Substitutions in a minibinder against a DUF5615 family PIN-like protein

The target is a DUF5615 family PIN-like protein from a Flavobacteriales bacterium.

Target sequence: MSFLIDHNLSPRLVDHLGDRYPGTVHTRDLGFERSPDMEVWRHAAAQGHHILTKDTDFEQLSMLHGAPPKVVWLRVGNASTQAVITLLDRHQQEIADLLEDEERSLLALSY

Starting 80-residue binder: QNEINVAILVNKDGTYDIKVVVEVNGRLRPVRFKTSSKDFRARLEGDILIIEVGGKTFRADASDEKEFERVKKAIREALQ

All structures here are computed, and every binding outcome is inferred from their interfaces rather than measured.

In step 1, D17H and R32H in the binder are expected to lower affinity sharply relative to the starting design, which is the parent, or best design so far. D17 on the second strand and R32 on the third form salt bridges with target R104 and E94, respectively. Neither histidine holds a steady contact, and the pose changes. Histidine is mostly uncharged at neutral pH, so lost charge pairing is a plausible cause.

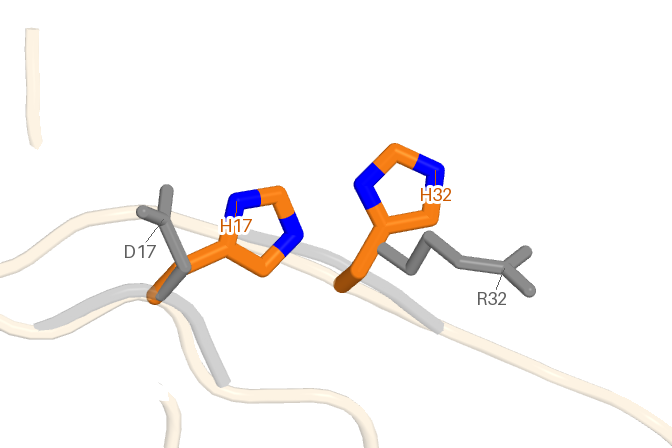
D17H and R32H, with the old binder overlaid on the new pose and no target residue near enough to draw; close-ups show old side chains in gray, new ones in orange and target residues in blue. Dashes in these pictures mark polar contacts in a single prediction; the text goes by what most predictions agree on, which may be fewer bonds.

If V6I and L9I are made on the first strand in step 2, binding is likely to be much poorer. Position 6 keeps its backbone hydrogen bond with target S110. L9 rests against target L98, R104 and L107, whereas I9 no longer reaches L98. Isoleucine branches closer to the backbone and may fit this patch less well, although the substitutions are not separated.

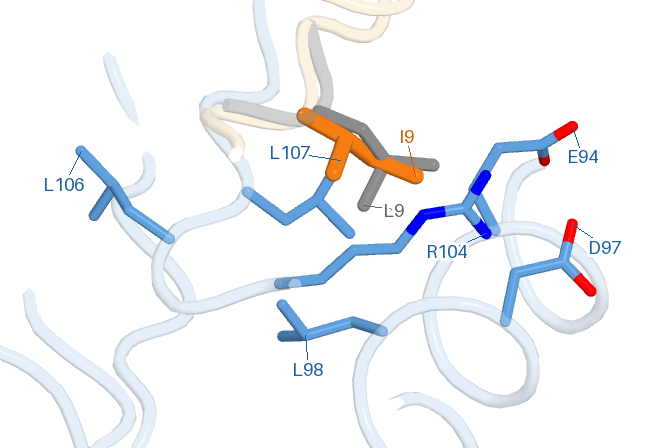
L9I with target E94, D97, L98, R104, L106 and L107.

The I8G variant of step 3 is predicted to perform far worse than the parent. This first-strand position retains its backbone hydrogen bond with target A108. Binder F40 gains contact with target R75, but N5 and A7 lose their packing against target L87 and H91. Flexible glycine may weaken the strand that aligns these contacts.

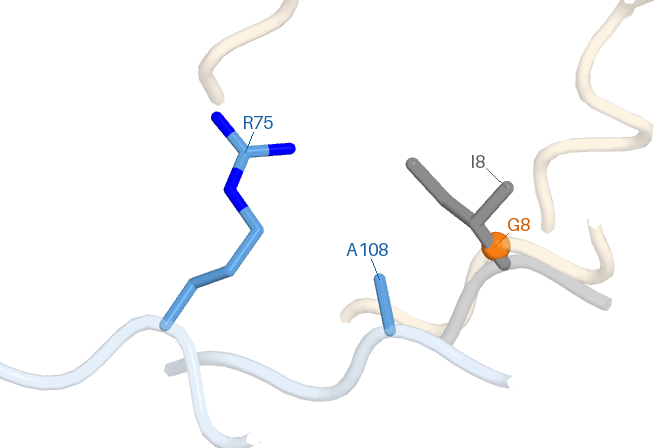
I8G with target R75 and A108.

With V6S and V21T in step 4, predicted binding is about level with the parent. S6 preserves the backbone bond to target S110, which needs no particular side chain. On the second strand, T21 gives up the packing of V21 against target R90, and binder K19 loses hydrogen bonds to target R90 and H91. These contacts appear dispensable here.

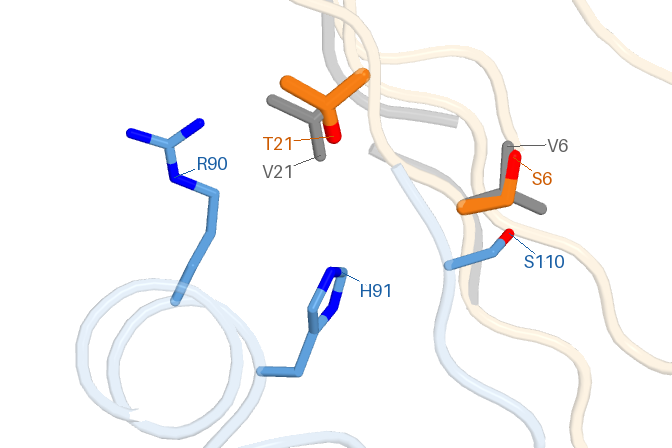
V6S and V21T with target R90, H91 and S110.

The F68M variant of step 5 is predicted to gain affinity and becomes the parent. Position 68 lies in the binder's first helix, where neither residue makes steady contact with the target. Binder N5 stops packing against target R90, but the contacts do not explain the gain.

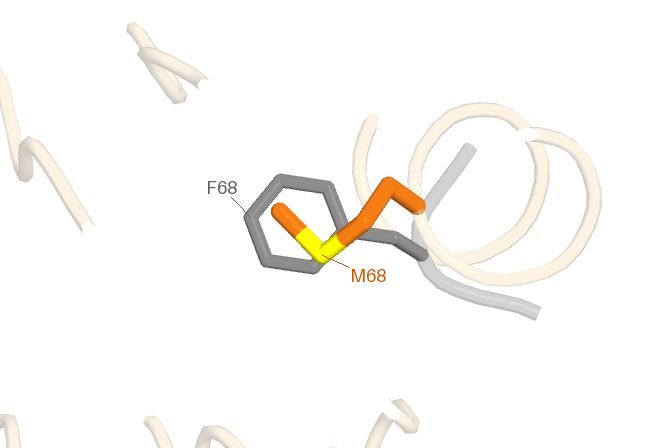
F68M, with no target residue near enough to draw.

Step 6 compares R32K with the new parent, and the computed result is worse. In this parent R32 only grazes target E94, and K32 has no steady contact. Binder N5 trades its contacts with target H91 and Y111 for a hydrogen bond to R90. Positive charge alone apparently cannot replace arginine's longer side chain and broad guanidinium group.

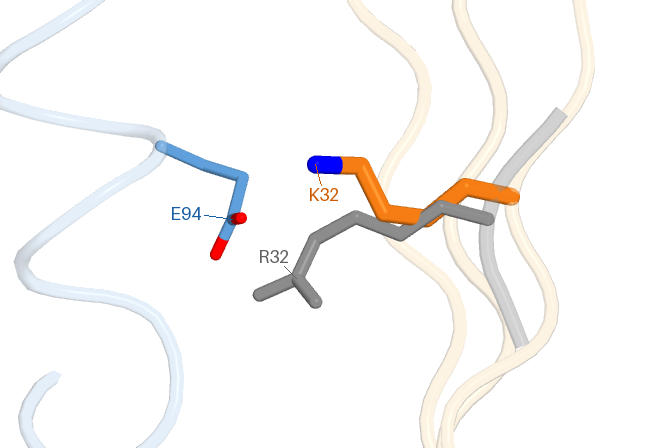
R32K with target E94.

In step 7, V6L is expected to leave affinity essentially intact, and the parent is retained. Leucine makes the same backbone bond to target S110 as valine. Together with the serine variant, this suggests that position 6 contributes mainly through its main chain.

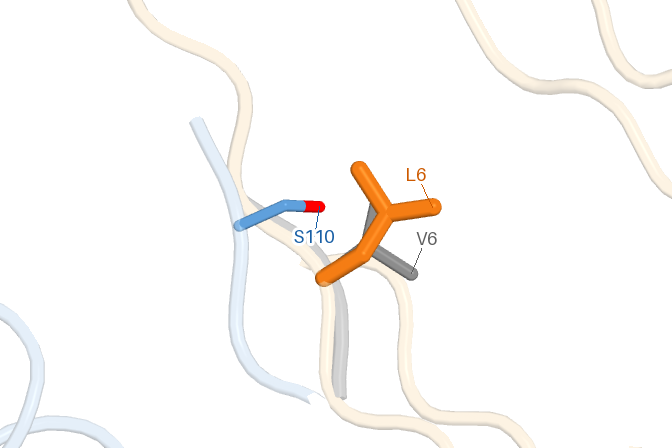
V6L with target S110.

If R32A is made in step 8, binding is likely to be much poorer. The faint contact with target E94 disappears, and binder N5 rearranges as it does with R32K. The penalty exceeds what so slight a contact would suggest. Arginine may provide longer-range attraction or support neighboring binder residues.

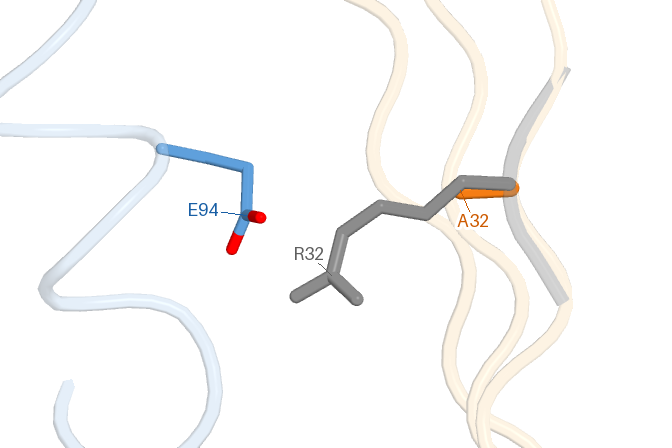
R32A with target E94.

In step 9, the variant carrying L9I and K12R is predicted to perform far worse than the parent. I9 leaves target E94, L98, R104 and L107 for A108. K12, in the loop after the first strand, hydrogen bonds to the backbone of target E102 and E103, whereas R12 contacts Y111. This suggests that the strand is displaced, though neither substitution can be blamed alone.

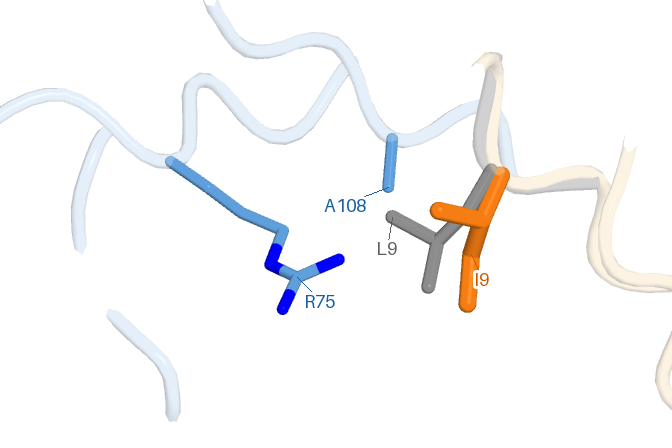
L9I with target R75 and A108, the old binder overlaid on the new pose.

With I4M and L9W in step 10, predicted binding rises, and this variant becomes the parent. Position 4, on the first strand, only brushes target Y111 before and after. W9 keeps leucine's packing against target E94, L98, R104 and L107, extends it to D97 and hydrogen bonds to the E94 backbone. Binder V10 also gains a backbone bond with target S105. The broad indole ring and its NH donor plausibly suit this partly hydrophobic patch, although I4M may contribute.

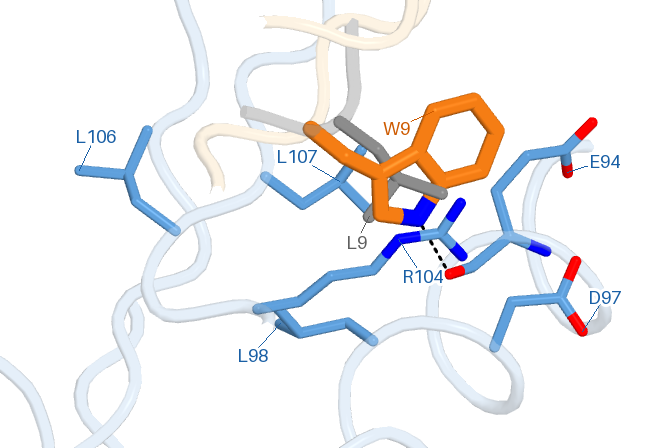
L9W with target E94, D97, L98, R104, L106 and L107.

The step 11 variant, W9L with K19A, is predicted to lose much of the parent's affinity. L9 lacks the contact with target D97 and the hydrogen bond to the E94 backbone. On the second strand, A19 merely touches target E94, where K19 forms a salt bridge. Both substitutions remove polar interactions with the same glutamate, and either could account for the loss.

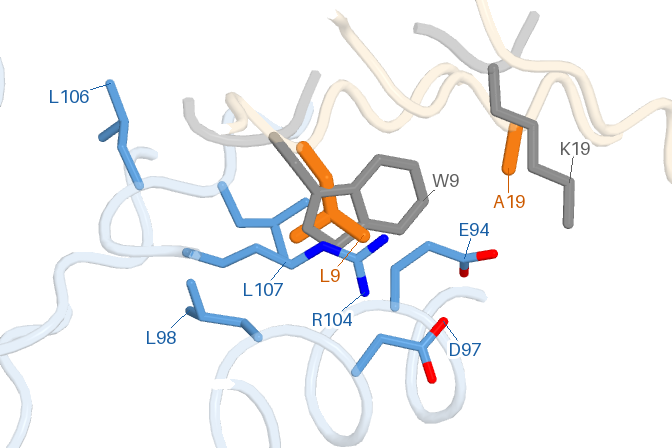
W9L and K19A with target E94, D97, L98, R104, L106 and L107.

Step 12 sets E3P and K12D against the parent, with a worse computed result. P3 loses the salt bridge that E3, early in the first strand, makes with target R90. D12 leaves target E102 and E103 and only skims Y111 in a different pose. Proline disfavors strand pairing, and aspartate may be repelled by the acidic target loop, but their effects are not separated.

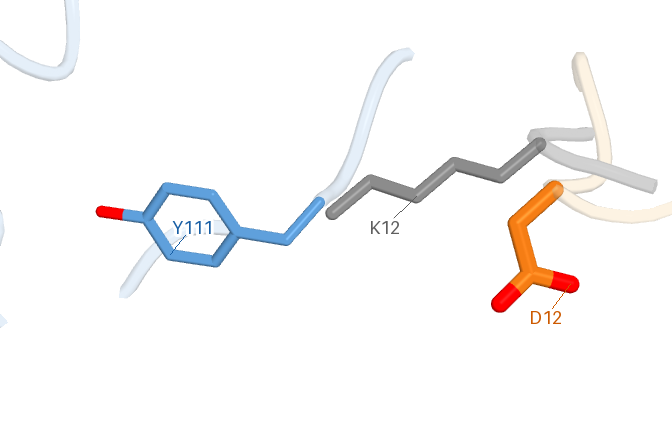
K12D with target Y111, the old binder overlaid on the new pose.

In step 13, A7G and W9L are expected to lower affinity sharply. A7, on the first strand, lightly touches target E94, L107, A108 and L109, whereas G7 lies near M63 and L106. The pose shifts, and L9 meets target R75 and A108 instead of the tryptophan's patch. A looser strand with a smaller anchor may be harder to hold in place.

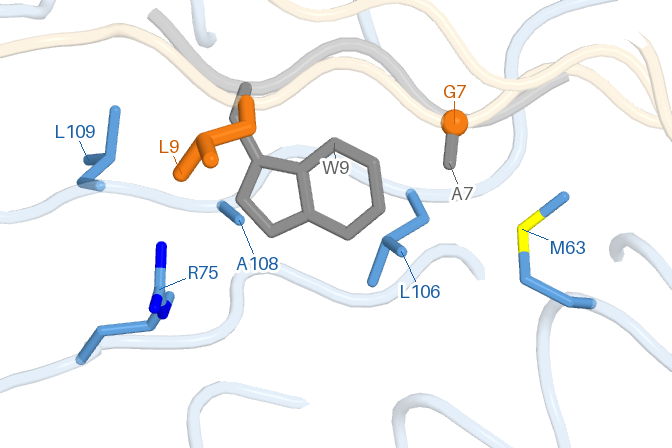
W9L and A7G with target M63, R75, L106, A108 and L109, the old binder overlaid on the new pose.

If K19A alone is made in step 14, binding is likely to be much poorer. Alanine cannot form the salt bridge to target E94, and the complex cannot be modelled with confidence, so its contacts are uncertain. This substitution is enough to produce a large loss even with W9 present, which points to the importance of the charge pair.

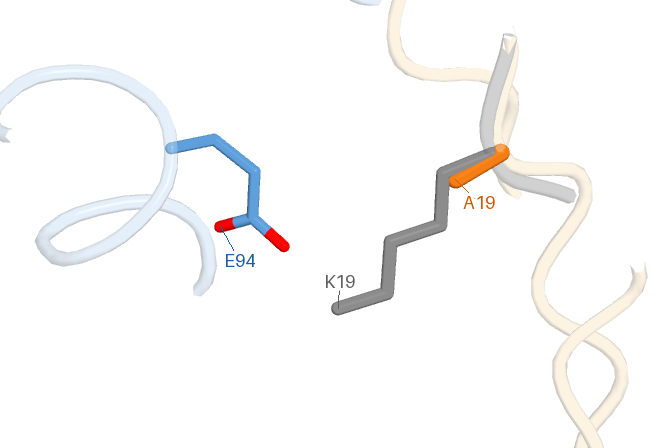
K19A with target E94, the variant overlaid on the parent's pose.

In step 15, the variant with V6L and K12R is predicted to perform worse than the parent. L6 keeps the backbone bond to target S110. R12 retains lysine's contacts with target E102 and E103 and adds a hydrogen bond to the A67 backbone. Because V6L is neutral in an earlier parent, K12R is the likelier cause, but the contacts do not explain the decline.

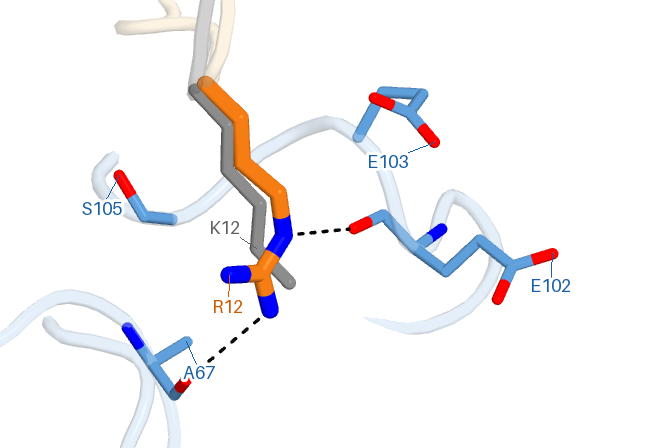
K12R with target A67, E102, E103 and S105.

With A7G alone in step 16, predicted binding falls. Glycine again exchanges alanine's light contacts around target E94 and L107 to L109 for faint ones with M63 and L106, in a different pose. The methyl group may help seat and stiffen the strand. The loss is smaller than when W9L accompanies it, which supports a contribution from W9.

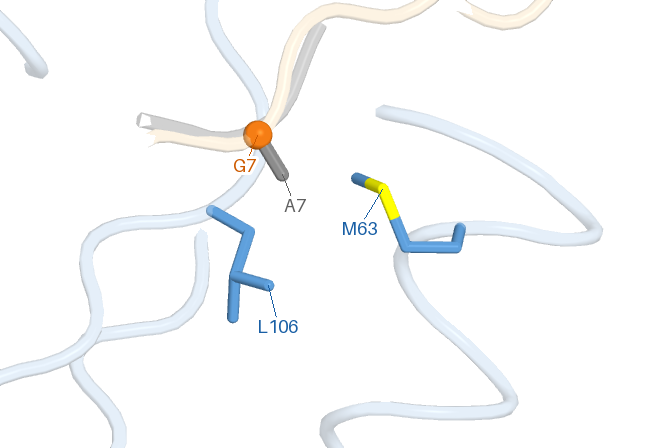
A7G with target M63 and L106, the old binder overlaid on the new pose.

The step 17 variant, N5L with A7Y, is predicted to lose affinity substantially. N5, on the first strand, lightly touches target L87, R90, H91, S110 and Y111, whereas L5 packs only against Y111. Y7 hydrogen bonds to target H91 and presses against H91, E94 and L109. Despite these added contacts, tyrosine may crowd a site suited to alanine, or the loss of polar N5 may be responsible.

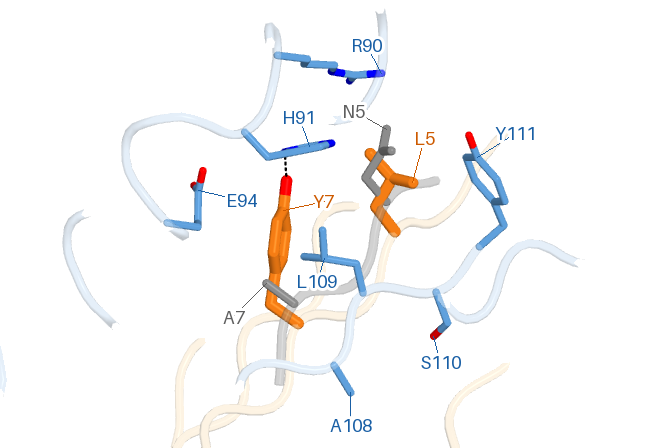
N5L and A7Y with target R90, H91, E94, A108, L109, S110 and Y111.

The best design overall is that of step 10, carrying I4M, L9W and F68M. It has a confidently modelled interface and is predicted to bind better than the starting design.

Final binder: QNEMNVAIWVNKDGTYDIKVVVEVNGRLRPVRFKTSSKDFRARLEGDILIIEVGGKTFRADASDEKEMERVKKAIREALQ

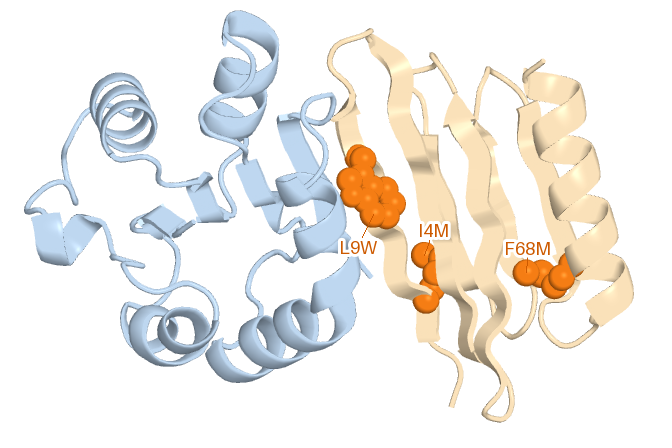
The final complex, with the target in pale blue, the binder in pale orange and side chains that differ from the start as orange spheres.

For this target, the predictions favor a binder strand whose V6, I8 and V10 pair through the backbone with target S110, A108, L106 and S105. Position 6 tolerates serine or leucine, while position 7 does best with alanine among the residues tried. Position 9 favors a large aromatic hydrogen-bond donor, tryptophan, against target E94, D97, L98, R104 and L107. M68 is favored away from the interface, and M4 accompanies W9 without a separately established benefit.

Around the strand, the predictions favor complementary charges, most clearly binder K19 against target E94, with R32 nearby. Binder E3 against target R90, D17 against target R104 and K12 at the target's E102 and E103 loop are also worth keeping, though each is changed only in combination. Glycine at binder position 7 or 8, alanine at 19 and replacement of R32 are best avoided. Isoleucine at 9, arginine or aspartate at 12, proline at 3, and leucine at 5 with tyrosine at 7 appear only in paired substitutions predicted to weaken binding.